A surface crowded with carboxylates is costly to bury, because each gives up water and needs a polar partner in return. The site on this archaeal DUF4258 domain-containing protein posed that problem for an antibody Fv: an acidic helix and loop lay beside a patch of histidines and hydrophobic residues. Every structure and every effect on binding described here was computed, not measured.

Target: MNIRLSQETPKGKYLEVDCENQLVQIIFTWHSLDAIEDYEMTLENILNYLLYPEEVVKGHANRYIAHRRLNHHLARVVYEYDGRNVIVITFYISYVNRYFREGKYEDKILS

Starting Fv: VH: EVQLVESGGGLVQPGGSLRLSCAASGYTFSTQSIHWVRQAPGKGLEWIGGIGGYSGRTIFSPKFKGRFTISADTSKNTAYLQMNSLRAEDTAVYYCARFAWVRGDDYWGQGTLVTVSS VL: DIQMTQSPSSLSASVGDRVTITCRASSSNEFDDLHWYQQKPGKAPKLLIYSDFYLHSGVPSRFSGSRSGTDFTLTISSLQPEDFATYYCQQRDFHSRTATFGQGTKVEIK

Folding the sequences together gives this model.
């Protein structure tokens, strides 16, 4: 995974990420960046969880939640699409036994 | 390699002020916080507060709110602890740290001594 | 605010002993986490255990952490000479973004 481009925009931080011979366009909203900071994660941590989740569940409306287990905690990355852009809406940590399902993928960002 | 280095400690009179610095290297301030912890001679660790490197938002232990402020200068990769109205009980070694969470990253400086005495 | 009660405040033990140190949180939620630190005189604290159970890089396997509700335990299965130090628990509450240290446990030889 390689970040080719990073820019600030009115909506948040825009990234172009080369991953497995694909170019992924990602926007981290300003709210999501605040959330990442509140949990003392790095942007690279969240990219890893978003692009290589252990499962993806469906959230409210047109949203998905990428799950990655971090020991007995669960990283939850909430995202949606705006055209080609993957929009990271928010991030938070919970316990595995609260939200982790069966390793099923309701969406895949990488083909 | 990540390093944190505190500076600015020394002898100060009661009622005085002092600003400590925490210079970070091998890592750029981003979404991670810098925290301040102190330890009086022969006593335990006390968390003072922290500052978000991205947002500049601060949080404090209720004990220290009001007399101490935390700031950062991202262009210098440095956090600051401003201490005002110092008292003898503020005599301690002051550490800056980046705390581990689920990722196991943990970094501490070596500390800087503040002595509050006439 | 969360209060951490660490016990004992000190203990004396011999090389080879099993040592157990406890921390009790006044309350818990699903977002709190507990870390264990070792500190030797004149040095900064060093992380031993993060996220209740997990050994920090380079920490010997004789150290282990456990949790039962609001009770947290650090165990040293066979005390070694380099383990004579002061140990602190630290709880992080990510909802309030606060941290709290226990009072410390001094582990002394004999």
């Amino acid at each position: 995974m390689n970040i080719r481009l990073s820019q600030e925009t009115p909506k948040g931080k825009y990234l172009e990420v080369d991953c497995e011979n694909q170019l992924v366009q990602i926007i981290f909203t300003w709210h999501s960046l605040d959330a990442i900071e509140d949990y003392e994660m790095t942007l690279e941590n969240i990219l890893n969880y978003l692009l290589y989740p252990e499962e993806v569940v469906k959230g409210h409306a047109n949203r998905y939640i990428a799950h990655r287990r971090l020991n007995h905690h669960l990283a939850r990355v909430v995202y949606e699409y705006d055209g080609r852009n993957v929009i990271v809406i928010t991030f938070y940590i919970s316990y595995v036994n609260r939200y982790f399902r069966e390793g099923k993928y309701e969406d895949k960002i990488l083909s | 390699e990540v390093q944190l280095v505190e500076s600015g400690g020394g002898l100060v009179q009661p009622g005085g002020s002092l600003r400590l610095s925490c210079a970070a290297s091998g890592y750029t301030f981003s979404t991670q916080s810098i925290h301040w912890v102190r330890q009086a001679p022969g006593k335990g660790l006390e968390w003072i507060g922290g500052i978000g490197g991205y947002s500049g938002r601060t949080i404090f232990s209720p004990k220290f709110k009001g007399r101490f402020t935390i700031s950062a200068d991202t262009s210098k990769n440095t956090a600051y602890l401003q201490m005002n109205s110092l008292r003898a009980e503020d005599t301690a070694v002051y550490y800056c740290a980046r705390f581990a969470w689920v990722r196991g990253d943990d970094y501490w400086g070596q500390g800087t001594l503040v002595t509050v005495s006439s | 605010d969360i209060q951490m009660t660490q016990s004992p405040s000190s203990l004396s033990a011999s090389v080879g002993d099993r040592v157990t140190i406890t921390c009790r949180a006044s309350s818990s939620n699903e977002f709190d986490d507990l870390h264990w630190y070792q500190q030797k005189p004149g040095k900064a604290p060093k992380l031993l255990i993060y996220s209740d159970f997990y050994l920090h890089s380079g920490v010997p396997s004789r150290f282990s952490g456990s949790r039962s509700g609001t009770d947290f335990t650090l165990t040293i299965s066979s005390l070694q000479p380099e383990d004579f130090a002061t140990y602190y628990c630290q709880q992080r509450d990510f909802h309030s973004r606060t941290a709290t240290f226990g009072q410390g446990t001094k582990v002394e030889i004999k």

Numbering runs sequentially along each chain. Antibody residues carry the prefix VH or VL, and unprefixed residues belong to the target. Initially, the VH CDR-H2 loop faced D34, E37 and D38, CDR-H3 and CDR-L3 lay around Y39 to M41, and CDR-L1 and CDR-L2 covered N71 to H73, Y95 and R98. Each design was built on, and compared with, the best so far, called the incumbent.

The first design combined VL E30D, Y50D and S51Y. VL E30, in CDR-L1, had rested against Y95 and formed a salt bridge with R98, while framework VL Y50 grazed N71 and VL S51 grazed N71 to H73. The set was predicted to be severely damaging. No reliable binding arrangement emerged, so the loss could not be traced to any one replacement.

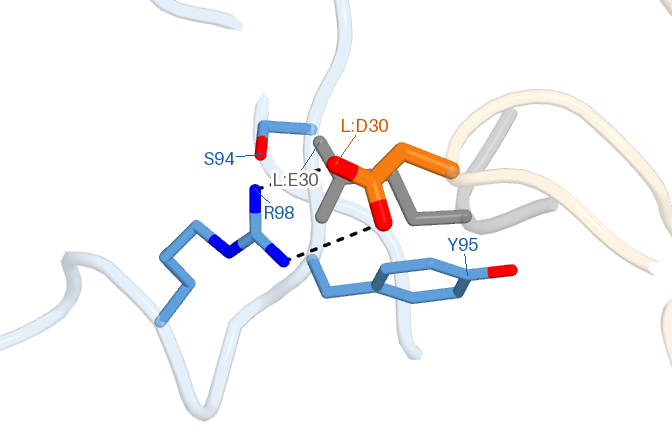
VL E30D is shown near S94, Y95 and R98, with the old side chain gray, the new one orange and target residues blue. The close-ups each come from a single predicted structure, whose polar contacts are dashed; the text follows the consensus of the predictions, so the two can differ.

The second design brought together VH T31D, VH Y54R and VL D33P. VH T31, in CDR-H1, had contacted I36, E37 and the M41 backbone. VH Y54, in CDR-H2, had lain against W30 and L33, and VL D33 had hydrogen-bonded to H73. Predicted to be advantageous, this design became the incumbent. VH R54 kept the L33 contact and a backbone hydrogen bond to E37 while adding a salt bridge to D34. That pairing plausibly outweighed VH D31 approaching the like-charged E44 and VL P33 making no lasting contact, although the three effects were not separated.

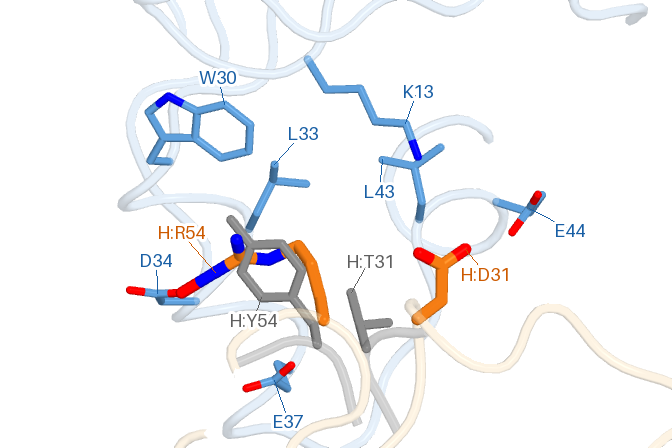
VH T31D and Y54R are shown with W30, L33, D34, E37 and E44.

Next came VH S55F, VL F31H and VL R92S. VH S55 had hydrogen-bonded to E37 through both backbone and side chain. VL F31, in CDR-L1, had leaned on S94, Y95 and R98, and VL R92, in CDR-L3, had paired with E40. The prediction was severely damaging. VH F55 reached W30, but VL H31 only brushed S94 and VL S92 lost hold of the target. Salt bridges from VH R54 to D34 and VH R57 to E37 also vanished, suggesting that too many carboxylates had been deprived of partners.

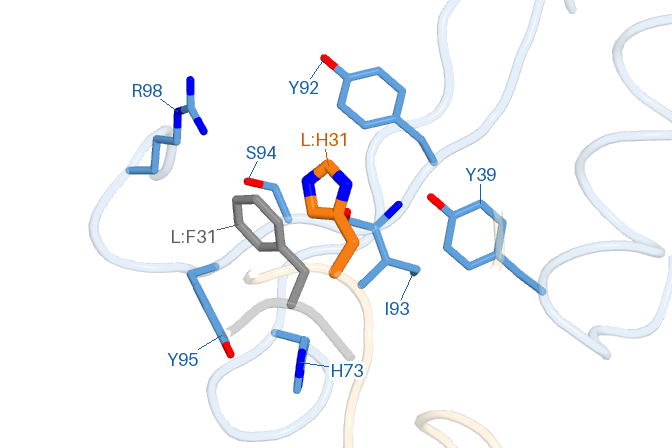
VL F31H is shown with H73, S94, Y95 and R98.

VL F31D was then made alone, removing the ring that lay against S94, Y95 and R98. This replacement was predicted to be advantageous and was carried forward into a new incumbent. VL D31 retained the S94 contact and a backbone hydrogen bond to H73, and its side chain hydrogen-bonded to the Y95 backbone. A short acceptor apparently suited that exposed stretch of main chain. The unfavorable approach of VH D31 to E44 also disappeared, which may have contributed.

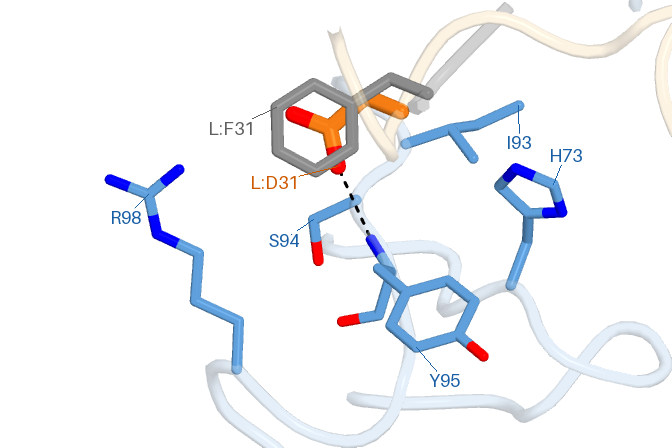
VL F31D is shown with H73, S94, Y95 and R98.

VH R57Y replaced a CDR-H2 arginine that had formed salt bridges with D34, E37 and D38 and a hydrogen bond to the D34 backbone. The modelled effect was severely damaging. Tyrosine found no stable contact, and distant contacts with L70 and H72 were lost too. A neutral ring presumably could not stand in for a cation amid clustered acids.

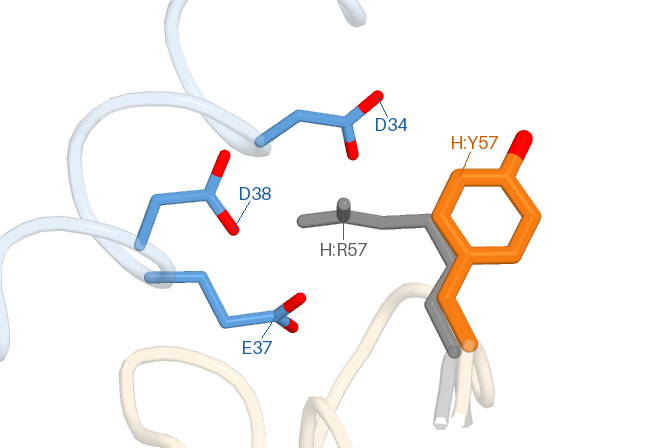
VH R57Y is shown with D34, E37 and D38.

VH R54F put a ring in place of the arginine that touched L33 and paired with D34. It was predicted to be damaging. Phenylalanine lay against W30 and L33, much as the original tyrosine had, and kept the backbone bond to E37. The salt bridge was gone, however, suggesting that pairing with D34 was worth more than covering W30.

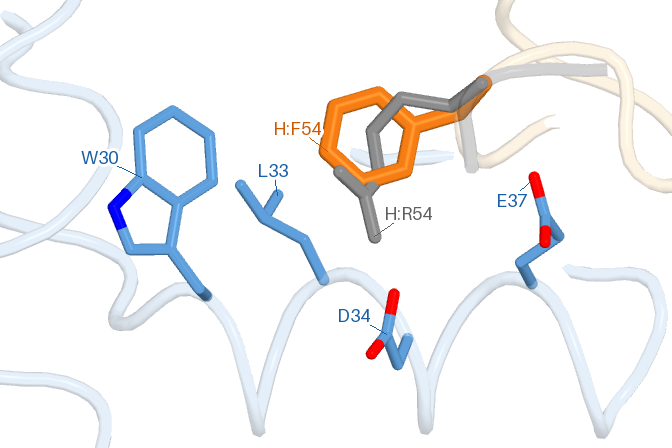
VH R54F is shown with W30, L33, D34 and E37.

VH R54K exchanged the same arginine, with its L33 and D34 contacts, for another cation. Here the prediction was severely damaging. Lysine preserved only the backbone bond to E37. Positive charge alone thus seemed insufficient: the longer reach and flat guanidinium of arginine probably let it meet D34 while resting on L33.

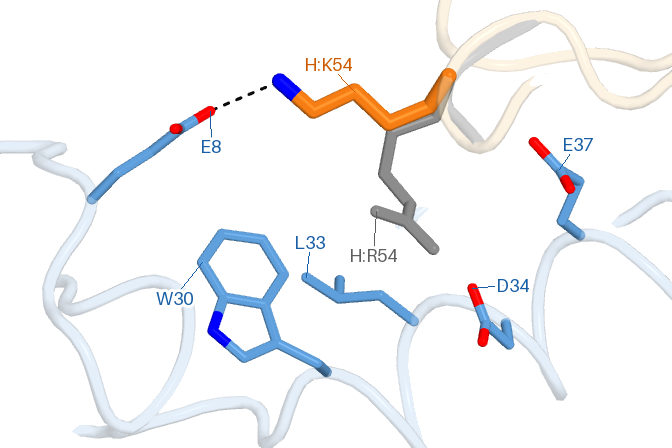
VH R54K is shown with W30, L33, D34 and E37.

VH R57K made the same exchange at the arginine spanning D34, E37 and D38. Severe damage was again predicted. Lysine merely skimmed D34 and D38, without forming salt bridges. A guanidinium donates hydrogen bonds across a broad edge, and the compact ammonium group probably could not engage such spread-out carboxylates together.

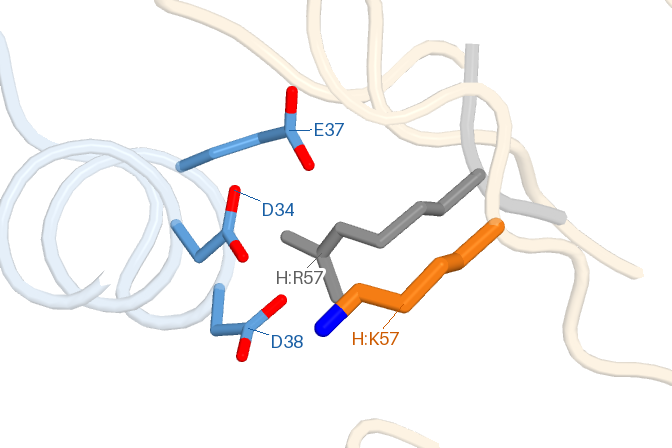
VH R57K is shown with D34, E37 and D38.

VH G52W added a large side chain to CDR-H2 where glycine had scarcely reached E37. The replacement was predicted to be damaging. Tryptophan lay against E37 and D38 and hydrogen-bonded to the E37 backbone, and VH R54 gained a salt bridge to E37. However, VH G53 lost its backbone bond to that glutamate. The bulk may have disturbed the loop's close fit, at a cost the added contacts did not repay.

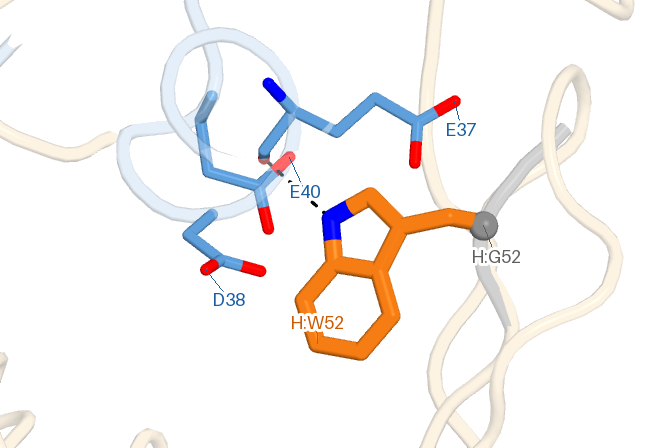
VH G52W is shown with E37, D38 and E40.

The tenth design comprised VH W101F, VL D31Y and VL Y54S. VH W101, in CDR-H3, had covered Y39 and E40, and VL D31 had bonded to H73 and Y95. VL Y54, in CDR-L2, had rested on N71 and H72 and hydrogen-bonded to the latter. The combination was predicted to be tolerated, with no clear gain, and the incumbent stayed. VH F101 covered the same residues, VL Y31 lay on S94 and Y95 and bonded to R98, and VL S54 bonded to N71. These contacts may have offset the losses, which included the VL R97 salt bridge to D38.

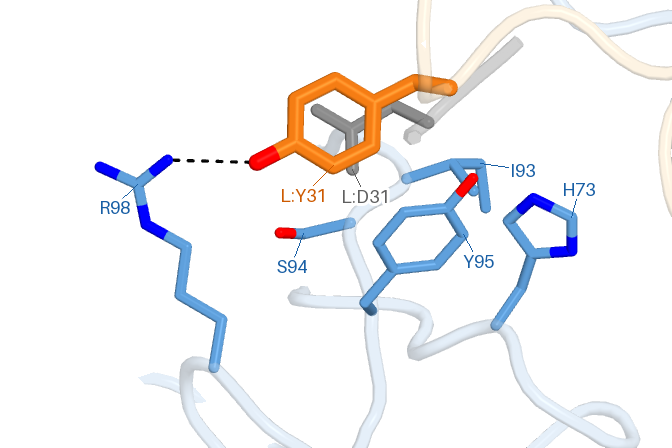
VL D31Y is shown with H73, S94, Y95 and R98.

Another design joined VH F99W, VL S51E and VL R97W. VH F99 had lain at the edge of E40, VL S51 had hydrogen-bonded to H73, and VL R97, in CDR-L3, had paired with D38. These replacements were also predicted to be tolerated, without displacing the incumbent. VH W99 remained peripheral, VL E51 bonded to both N71 and H73, and VL W97 spread over D38 and Y39. The extra bonding and packing could have compensated for the missing salt bridge.

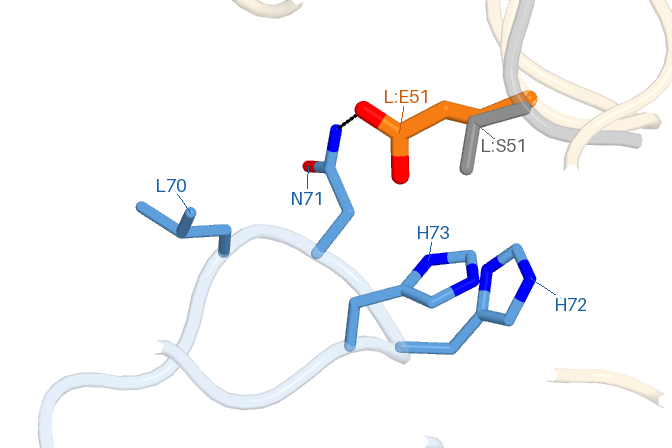
VL S51E is shown with L70, N71, H72 and H73.

VL R97I changed only the arginine that lay against D38 and paired with its charge. The computed outcome was damaging. Isoleucine still touched D38, but offered neither a countercharge nor the reach to Y39 that tryptophan had shown. It probably shielded the carboxylate from water with little in return.

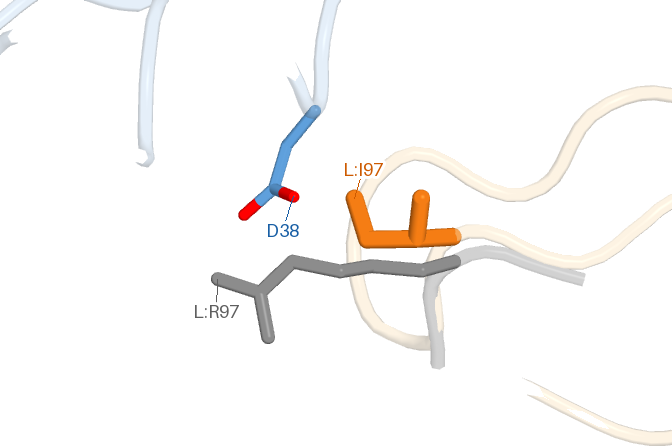
VL R97I is shown with D38.

VL D31T replaced the aspartate that touched S94 and bonded to H73 and the Y95 backbone. This too was predicted to be damaging. Threonine contacted Y95 and bonded to it through its own backbone, but let go of H73 and S94, while VL D52 lost H72. Being small and polar was apparently not enough, and the branched side chain may have shifted the neighboring loops.

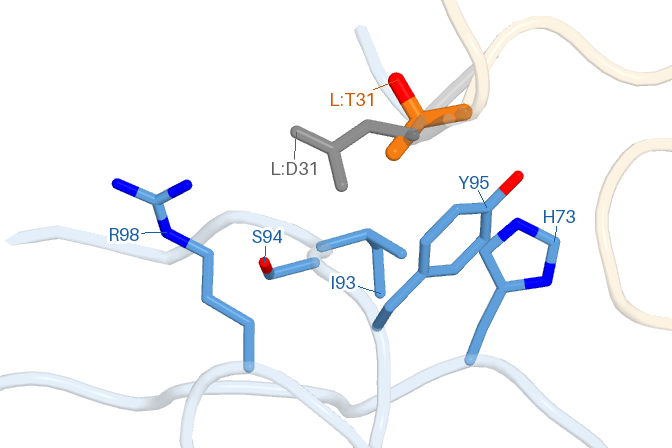
VL D31T is shown with H73, S94, Y95 and R98.

VH G53N, VL P33T and VL R92K were introduced together. VH G53 had made a backbone bond to E37, VL P33 had no persistent contact, and VL R92 had paired with E40. The design was predicted to be tolerated, roughly matching the incumbent, which was retained. VH N53 kept the backbone bond, VL T33 brushed H73, and VL K92 maintained the salt bridge. Lysine may have sufficed here because it had only to reach an individual carboxylate.

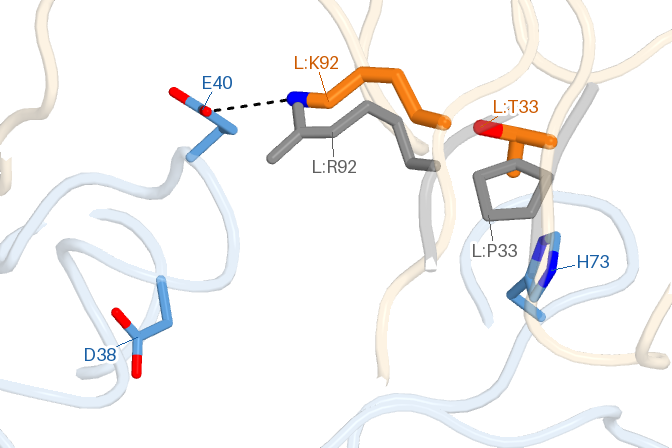
VL R92K and P33T are shown with D38, E40 and H73.

A further design carried VH G52K, VH R103G and VL Y54S. VH G52 had sat just beside E37, VH R103 in CDR-H3 had touched M41 and bonded to N45, and VL Y54 had engaged N71 and H72. Together they were predicted to be severely damaging. VH K52 gained a salt bridge to E40, but VH G103 made no sustained contact and VL S54 hardly reached the target. Since VL Y54S had appeared in a tolerated design, crowding at VH 52 or removal of VH R103 seemed the likelier cause, though neither was isolated.

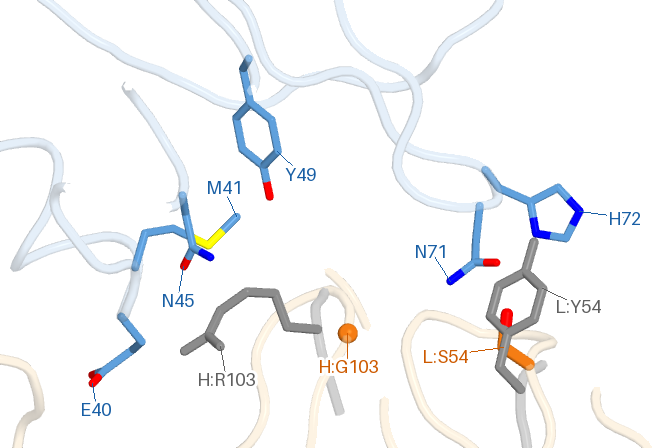
VL Y54S and VH R103G are shown with M41, N45, N71 and H72.

VH R57K was also combined with VH W101F and VL R92M. The original residues had engaged, respectively, the D34, E37 and D38 cluster, Y39 and E40, and the charge of E40. The predicted result was damaging. VH K57 paired only with D38, VH F101 added contact with I93, and VL M92 touched E40 without balancing its charge. Diminished charge pairing was the likely cost, while the surviving D38 bridge may explain why the damage was less than with VH R57K alone.

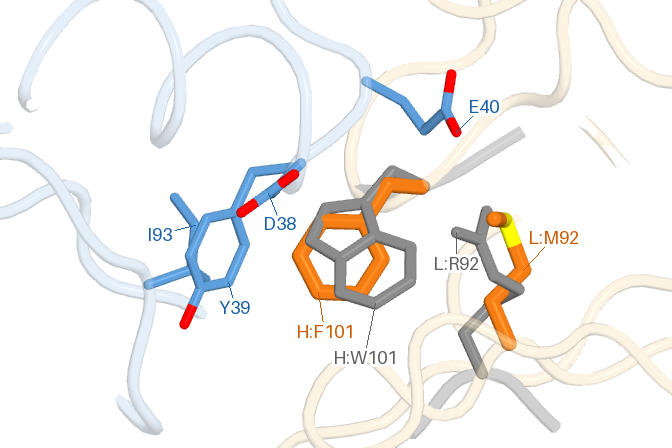
VH W101F and VL R92M are shown with D38, Y39, E40 and I93.

The best design overall was therefore the fourth, carrying VH T31D, VH Y54R, VL F31D and VL D33P. It was predicted to be strongly advantageous relative to the starting Fv, and its interface was modelled with confidence.

Final Fv: VH: EVQLVESGGGLVQPGGSLRLSCAASGYTFSDQSIHWVRQAPGKGLEWIGGIGGRSGRTIFSPKFKGRFTISADTSKNTAYLQMNSLRAEDTAVYYCARFAWVRGDDYWGQGTLVTVSS VL: DIQMTQSPSSLSASVGDRVTITCRASSSNEDDPLHWYQQKPGKAPKLLIYSDFYLHSGVPSRFSGSRSGTDFTLTISSLQPEDFATYYCQQRDFHSRTATFGQGTKVEIK

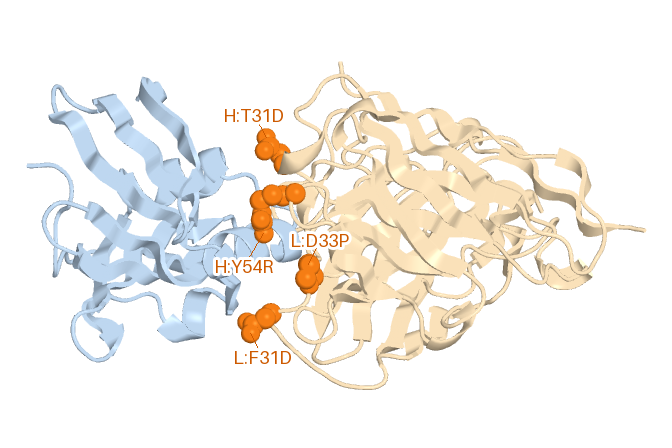
The final complex is shown with the target pale blue, the Fv pale orange and side chains differing from the start as orange spheres.

Above all, the predictions favored arginine at VH 54 and VH 57, facing D34, E37 and D38, with neither lysine nor an aromatic ring an adequate substitute. They favored retaining glycine at VH 52, where bulk was unhelpful even when it added contacts, and the bonds from the VH 53 to 55 backbone to E37. Arginine at VL 97 was preferred to isoleucine beside D38, and a cation at VL 92 appeared to suit E40, though that evidence came only from combined replacements.

Away from the acids, the predictions favored aspartate over phenylalanine or threonine at VL 31, against the Y95 backbone. The preferred model also kept an aromatic ring at VH 101 over Y39 and E40, VH V102 against L70, H73 and I93, and polar CDR-L2 groups bonded to H72 and H73. The main predicted hazards were crowding CDR-H2 and leaving the target's carboxylates without well-placed partners.